User: The target is an RNase III domain-containing protein from Pyricularia: MSQAIEGIQTKIGHTFGNQRLCDEALTAAGVTLRMSATSQVHHLDGNAALALIGDGILQIGVGLRSRGLGESKGEASDRLKNIVSNKNLASIFDTAQLGPHVIGNPSQWGAISAKTKATVVEALLGAVYVDAGIEAAFAVMRHLQIE

The starting binder is a nanobody: QVQLQESGGGLVQAGGSLTLSCAVSGLISSINMIGWFRQAPGKEREFVAAITTDTDLEYYTDSVKGRFTISRDNAKNTVFLQMNSLKPEDTAVYYCAAARRDKPFGYNLRKSMDYWGQGTQVTVSS

Computed backbone of the complex, before any changes:
């Protein structure tokens, strides 16, 4: 009896208008993407650019919640560190069962590293932001229970 | 259920160019990625380039970016690999491969491929 693998959009709670953003976010380092949607050709180092955007989204979302909770700056900083740690983001990645969707070209037999898992979570948030804006990205954070 | 036939291999001098073709037949609607892998003597088969059928995203291993271009012609169900600025280290048997659309890609692109061609030899002389 086979089990169907749930699609990435259901797992993160977002339906992409631009599927290319989703594919980019799922691409680990070591694979180069070429994007030629216009007259310009871009070579991307996997999902790194989207992950940078997603890191910013995490900071904004945590900061807004911290402000709403009345946390001191020290409390907010400590909570942010914990939320964005590779350990926590990799745990979120595993709980959401994102592993089957990652595109990579590993040089050896091995599991997806915690850093790669964390970067995929960040890149997905970045992709959702580029696709549908900040409120959609916050909805994905809530869906994944990133708090 | 899907058949892949490579052509276009041969002998070329370093710095030269070569175009590989992969004719795809059978249940073509069942695949969502077509790509090229290569195997040099004594080495494992390695990923070179791939293109998705739905989004036309092009994926490349770092050692060929800027030199190789993957493309496809939907009317003829053919995928091409344009190889420019060839180096002796590009010498290998090149395989066309395809992945079924009924599953997500796995982390290892080589292991995700469901169909393989028979290979075509590319030899780059110094």
């Amino acid at each position: 009896m086979s089990q169907a693998i749930e699609g990435i959009q259901t797992k993160i709670g977002h339906t992409f208008g631009n599927q290319r953003l989703c594919d980019e976010a799922l691409t680990a380092a070591g694979v180069t993407l070429r994007m030629s949607a216009t007259s310009q050709v871009h070579h991307l180092d996997g999902n790194a650019a989207l992950a940078l955007i997603g890191d910013g989204i995490l900071q904004i979302g945590v900061g807004l919640r911290s402000r709403g909770l009345g946390e001191s700056k020290g409390e907010a900083s400590d909570r942010l560190k914990n939320i964005v740690s590779n350990k926590n983001l990799a745990s979120i990645f595993d709980t959401a069962q994102l592993g089957p969707h990652v595109i990579g070209n590993p040089s050896q037999w091995g599991a997806i590293s915690a850093k790669t898992k964390a970067t995929v979570v960040e890149a997905l948030l970045g992709a959702v932001y580029v696709d549908a804006g900040i409120e959609a990205a916050f909805a994905v954070m809530r869906h994944l229970q990133i708090e | 259920q899907v058949q892949l036939q490579e052509s276009g291999g041969g002998l070329v001098q370093a710095g030269g160019s070569l175009t590989l073709s992969c004719a795809v037949s059978g249940l073509i609607s069942s695949i969502n990625m077509i790509g090229w892998f290569r195997q040099a003597p004594g080495k494992e088969r390695e990923f070179v380039a791939a293109i998705t059928t739905d989004t036309d995203l092009e994926y490349y291993t770092d050692s060929v970016k800027g030199r190789f271009t993957i493309s496809r012609d939907n009317a003829k169900n053919t995928v091409f690999l344009q190889m420019n600025s060839l180096k002796p280290e590009d010498t290998a048997v090149y395989y066309c491969a395809a992945a079924r659309r009924d599953k997500p890609f796995g982390y290892n692109l080589r292991k995700s491929m469901d169909y393989w061609g028979q290979g075509t030899q590319v030899t780059v002389s110094s």

Where do they meet?

Model: The binder's CDR2 and nearby framework lie against the target's Q19, R20 and D23, in a helical region, and pair with its strand at T32 to R34. CDR3 runs along the target from P100 to I112, mostly loop. Numbering is sequential along each chain, not an antibody scheme. Every structure and binding effect here is computed, not measured. Each variant is compared with the parent sequence, the best design up to that point.

User: Binder Y59, in CDR2, rests on target T27, V31, L33 and I103, and N108, in CDR3, on target P106. Is the Y59→G + N108→T variant a poorer binder than the parent sequence?

Model: Yes, it is predicted to be far poorer, with no reliable pose. Glycine probably leaves a largely hydrophobic patch uncovered, though the two mutations cannot be judged separately.

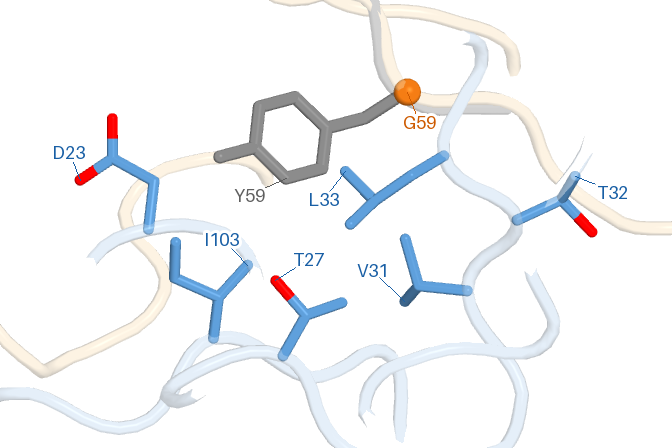
Y59→G laid onto the parent's pose near target T27, V31, L33 and I103, with the old side chain gray, the new one orange and target residues blue. In every panel, a dashed line is a polar contact in that particular model; the text follows the consensus of the predictions, so the two can differ.

User: Binder T55, in CDR2, touches target Q19 and hydrogen-bonds to R20 and D23. G106, in CDR3, grazes target P100 and V102 to G104. Does binding get worse or better with T55→D + G106→D?

Model: Much worse, by prediction, and no convincing complex forms. Aspartate at 55 may repel target D23, while a side chain at 106 may crowd the target loop. Either could be responsible.

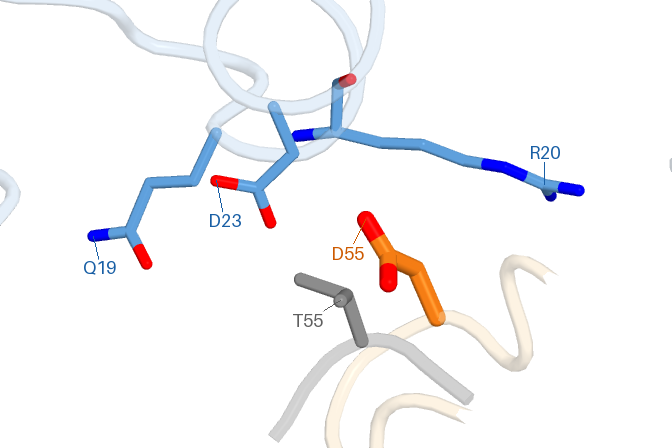
T55→D with target Q19, R20 and D23.

User: Binder L109, in CDR3, packs against target I103 and shares a backbone hydrogen bond with target G104. I need a binder at least as good as the parent sequence. Does L109→H clear that bar?

Model: No, it is predicted to fall far short, with its placement uncertain. A polar ring is probably a poor substitute for leucine against a hydrophobic isoleucine.

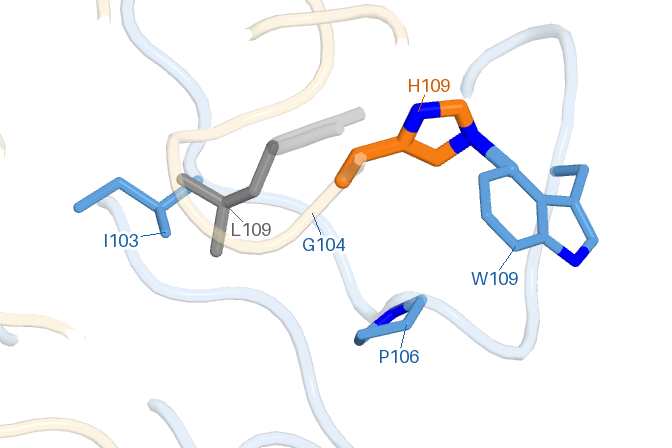
L109→H with target I103, G104, P106 and W109.

User: Binder Y107, in CDR3, forms backbone hydrogen bonds with target V102 and G104 and packs against them, P106 and I112. Binder N108 touches target P106. Evaluate the effect of Y107→M + N108→G on affinity.

Model: Predicted affinity drops sharply, and no dependable pose emerges. Methionine lacks the ring's broad face and glycine may loosen the loop, but their effects are not separated.

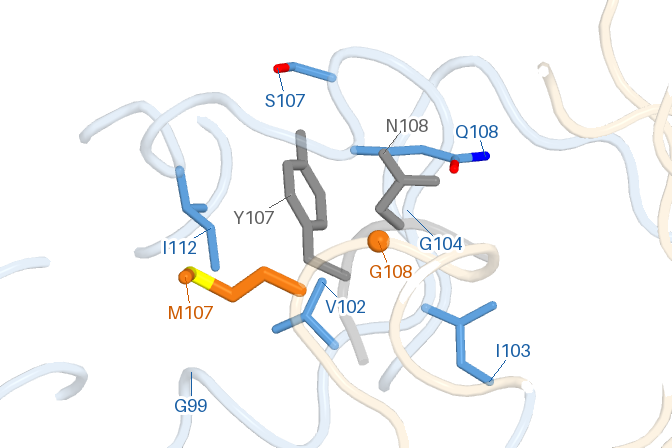
Y107→M + N108→G with target V102, I103, G104 and I112.

User: Binder L57, in CDR2, contacts target D23 and M35, and K111, in CDR3, lies against target W109. Is L57→I + K111→Y a poorer binder?

Model: Yes, much poorer in the prediction, which cannot place it with confidence. Isoleucine branches closer to the backbone and tyrosine is bulkier than lysine, so either might fit badly.

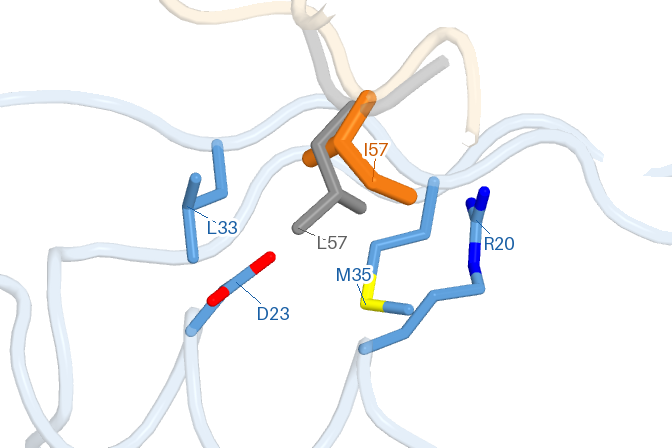
L57→I laid onto the parent's pose near target R20, D23, L33 and M35.

User: Binder T55 sits against target Q19, R20 and D23, while S112, in CDR3, has no lasting target contact. Is binding worse or better with T55→E + S112→A?

Model: Better, the prediction says, so this becomes the parent sequence. E55 keeps the backbone hydrogen bond to target R20 and adds a salt bridge to it, giving up the bond to D23. A112 makes no steady contact. Binder E58 gains a hydrogen bond to target S36, and binder L109 loses its bond to target G104. The salt bridge may help, but A112 could also matter by shaping CDR3.

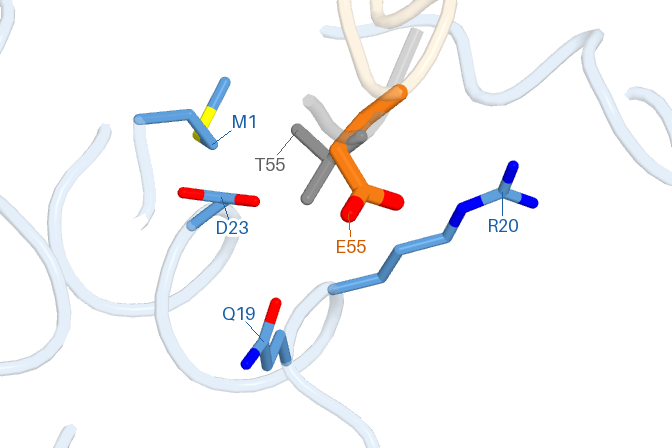
T55→E with target Q19, R20 and D23.

User: Binder Y107 still lies across target V102, G104, P106 and I112. Does Y107→E at least match the new parent sequence?

Model: No, its predicted binding falls well short, with no trustworthy pose. Glutamate likely puts a charge on a nonpolar surface that the ring covered.

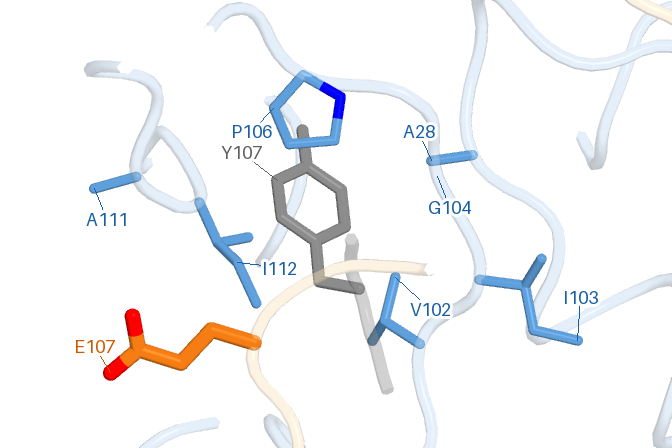
Y107→E laid onto the parent's pose near target V102, G104, P106 and I112.

User: Binder L109 now just packs on target I103. Evaluate the effect of L109→G on affinity.

Model: Computed affinity decreases greatly, and the binder finds no settled position. Together with the histidine result, this suggests that target I103 needs a hydrophobic side chain against it here.

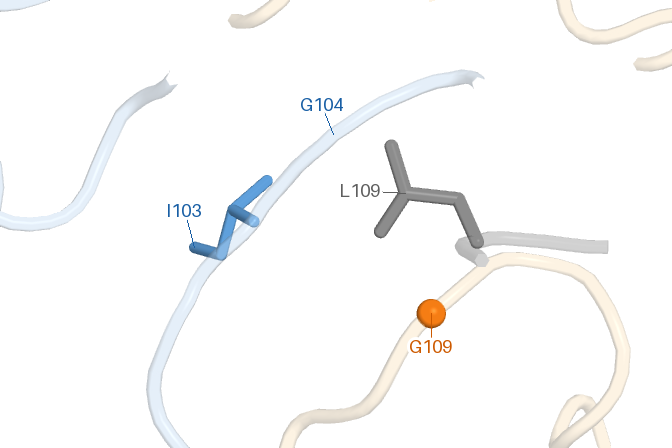
L109→G laid onto the parent's pose near target I103 and G104.

User: Returning to binder Y107, on the target's V102 to I112 loop, is Y107→Q a poorer binder?

Model: Yes, it is expected to be far poorer, again without a credible pose. Glutamine is neutral, so charge alone cannot explain the glutamate result. Losing the ring is the likelier common cause.

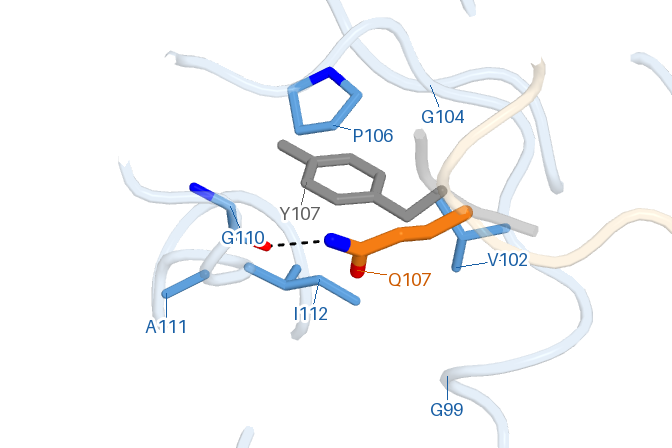
Y107→Q with target V102, G104, P106 and I112.

User: Binder N108 leans on target P106. Does binding get worse or better with N108→M?

Model: Much worse, in the model, and the pose is unresolved. The old contact does not explain so large a loss. Asparagine may support the loop's shape, which would also fit the threonine and glycine variants, although those carry other mutations.

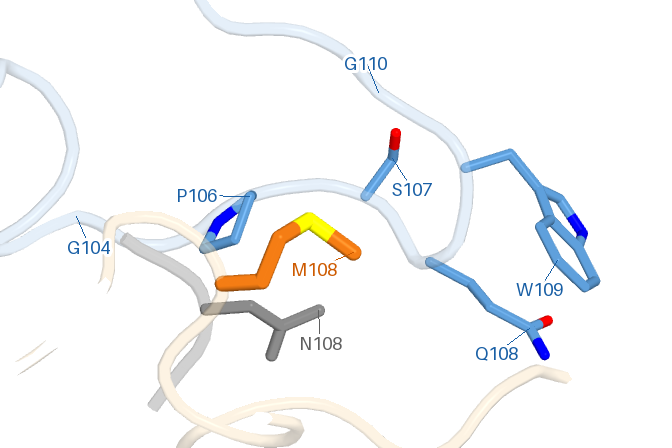
N108→M with target G104, P106 and W109.

User: In CDR3, binder P104 touches target P100, and binder F105 touches target I103. Does P104→T + F105→Y clear the bar set by the parent sequence?

Model: No, it is predicted to fall short. Both new residues keep those contacts, while binder D62 comes close to the like-charged target D45. Losing proline's rigidity or adding a hydroxyl near I103 might cost something, but the contacts give no clear answer.

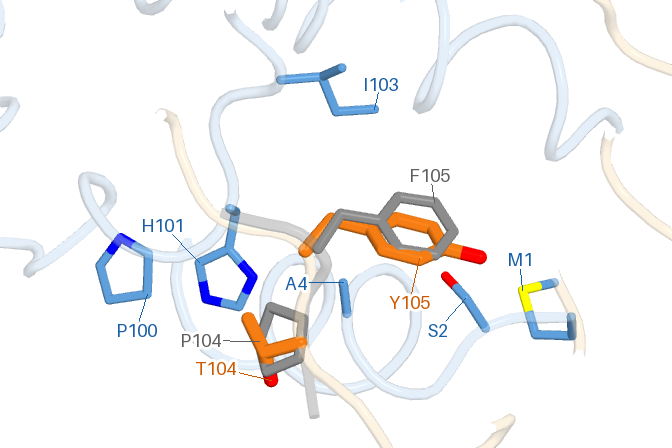
P104→T + F105→Y with target P100, H101 and I103.

User: Binder T52, in CDR2, has no steady target contact, and F105 packs on target I103. Evaluate the effect of T52→K + F105→P on affinity.

Model: Predicted affinity increases, and this variant becomes the parent sequence. K52 forms a salt bridge with target D23, and P105 packs on target H101 as well as I103. Binder E55, P104 and Y107 gain packing on target Q19, I5 and I103, respectively, while binder L57 loses contact with target R20 and E58 with target S36. Both the charge pair and a stiffer CDR3 are plausible contributors.

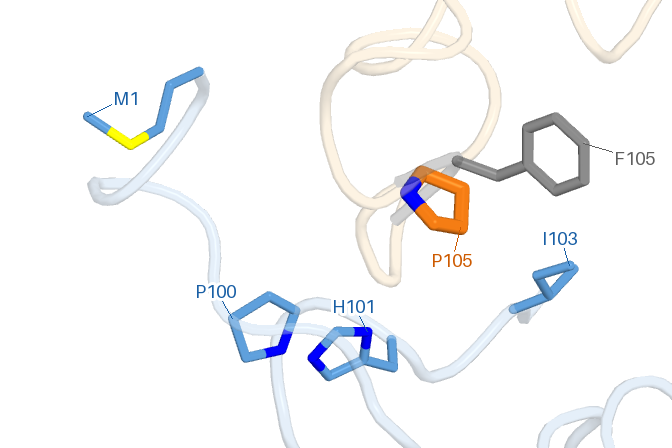
F105→P with target P100, H101 and I103.

User: Binder Y107 now covers target V102, I103, G104, P106 and I112. Is Y107→L a poorer binder than this parent sequence?

Model: Yes, far poorer by prediction. Leucine reaches only target V102 and I112, and the backbone hydrogen bonds to V102 and G104 disappear. Binder E55, P104 and N108 also lose packing. Hydrophobicity alone seems insufficient, and the broad ring probably holds the two backbones in register.

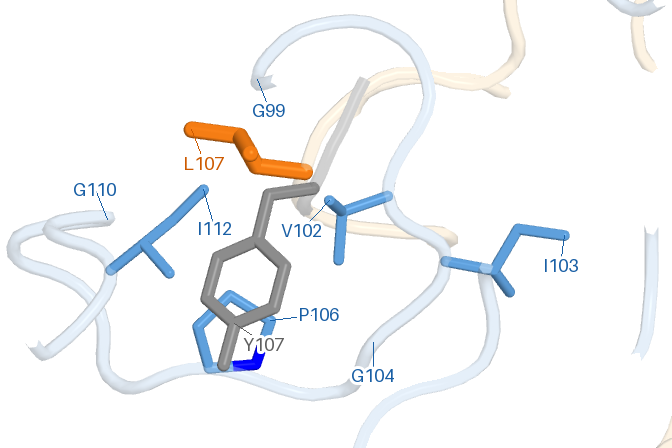
Y107→L with target V102, I103, G104, P106 and I112.

User: Binder E55 packs against target Q19 and R20. Is binding worse or better with the reversion E55→T?

Model: Better, as computed, making this the parent sequence. Threonine keeps that packing and restores the backbone hydrogen bond to target R20 and the bond to D23. A small hydroxyl probably suits the acidic D23 better than another acid does, at least with binder K52 present. This also cautions against crediting glutamate for the earlier gain.

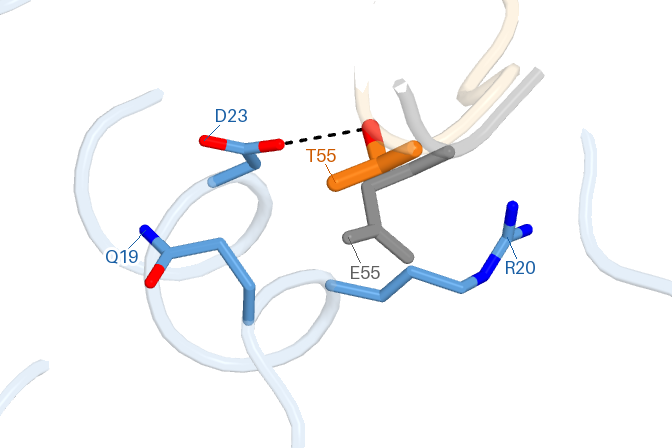
E55→T with target Q19, R20 and D23.

User: Binder K52 forms a salt bridge with target D23, and A99, in CDR3, makes no steady contact. Does K52→I + A99→V do at least as well as the parent sequence?

Model: No, it is modelled as falling far short. I52 only brushes target D23, V99 still has no stable contact, and binder P105 loses target H101. The missing salt bridge is a likely cause, though valine could also disturb CDR3.

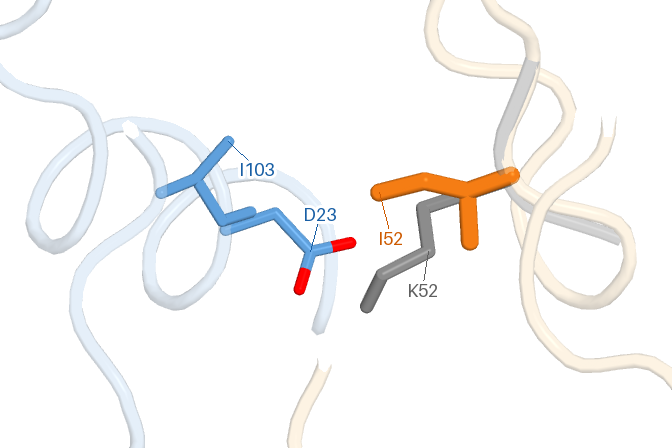
K52→I with target D23 and I103.

User: Binder T55 touches target Q19 and hydrogen-bonds to R20 and D23, and L57 packs on target R20, D23 and L33. Evaluate the effect of T55→E + L57→Q on affinity.

Model: Predicted affinity decreases. E55 keeps the backbone bond to target R20 but sits near the like charge of D23. Q57 retains target L33 and hydrogen-bonds to R20 and the R34 backbone. Binder D62 gains target G30, and P105 loses target H101. Repulsion fits the earlier preference for threonine, leaving glutamine's own effect unclear.

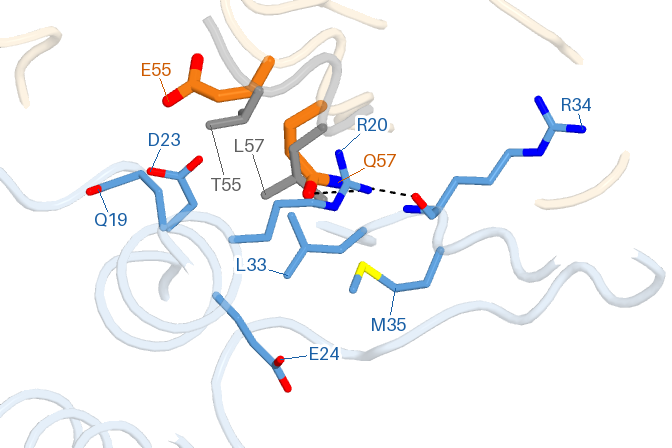
T55→E + L57→Q with target R20, D23, L33 and R34.

User: Binder D102, in CDR3, only skims target S2 and I5. Is D102→P a poorer binder?

Model: Yes, it is predicted to be poorer. Proline makes no lasting contact, binder P105 loses target H101, and binder G106 loses a backbone hydrogen bond to target P100. Proline's constrained backbone probably shifts the following stretch of CDR3.

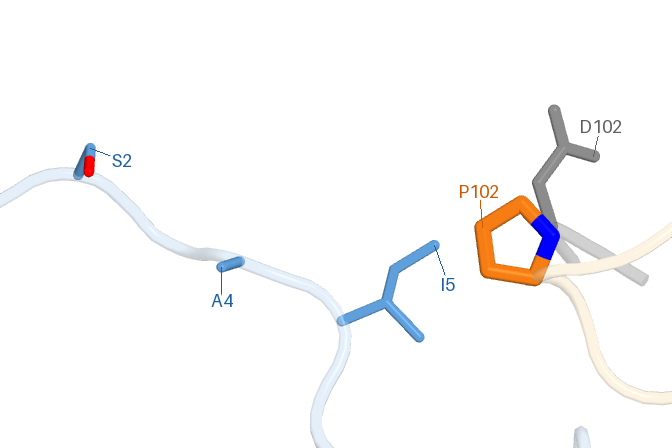
D102→P with target S2, A4 and I5.

User: Binder Y59 covers target T27, V31, L33 and I103, and P105 contacts target H101 and I103. Does binding get worse or better with Y59→W + P105→A?

Model: Worse, according to the prediction. W59 keeps the packing and adds a hydrogen bond to target T27, but A105 loses both partners and just grazes target P100. Binder D54 also approaches the like-charged target D23. The lost proline packing may be the cause, though tryptophan is not tested alone.

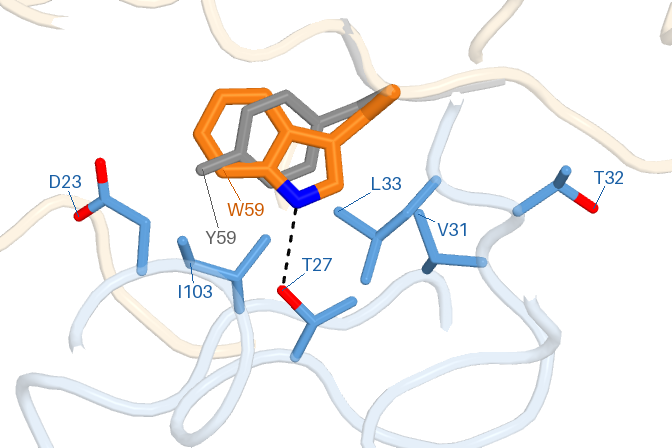
Y59→W with target T27, V31, L33 and I103.

User: Which design is best overall?

Model: The one carrying T52→K + F105→P + S112→A, with threonine back at 55. It is predicted to bind far better than the starting nanobody, with a confidently modelled interface.

Its sequence is: QVQLQESGGGLVQAGGSLTLSCAVSGLISSINMIGWFRQAPGKEREFVAAIKTDTDLEYYTDSVKGRFTISRDNAKNTVFLQMNSLKPEDTAVYYCAAARRDKPPGYNLRKAMDYWGQGTQVTVSS

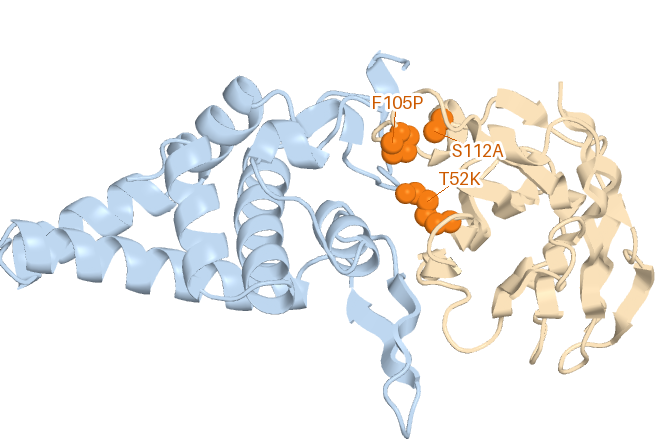
The final complex, with the target pale blue, the binder pale orange and side chains that differ from the start as orange spheres.

User: What does this target want from a binder?

Model: The predictions favor a close fit to the target's P100 to I112 stretch. In the binder, that means tyrosine's ring at 107, hydrophobic leucine at 109, asparagine at 108, and backbone hydrogen bonds from G106, Y107 and L109. Prolines at 104 and 105 appear to suit the loop, though neither is tested alone.

At the target's acidic D23, they favor a positive lysine at binder 52 and a small hydroxyl-bearing threonine at 55, with the evidence for lysine coming from paired mutations. Binder L57 and the aromatic Y59 cover the hydrophobic patch around target L33, while binder E58 and Y60 pair with the target strand at R34 and T32.

They disfavor nonaromatic replacements at binder 107, glycine or histidine at 109, methionine at 108, proline at 102 and, in the final design, an acidic residue at 55 beside target D23.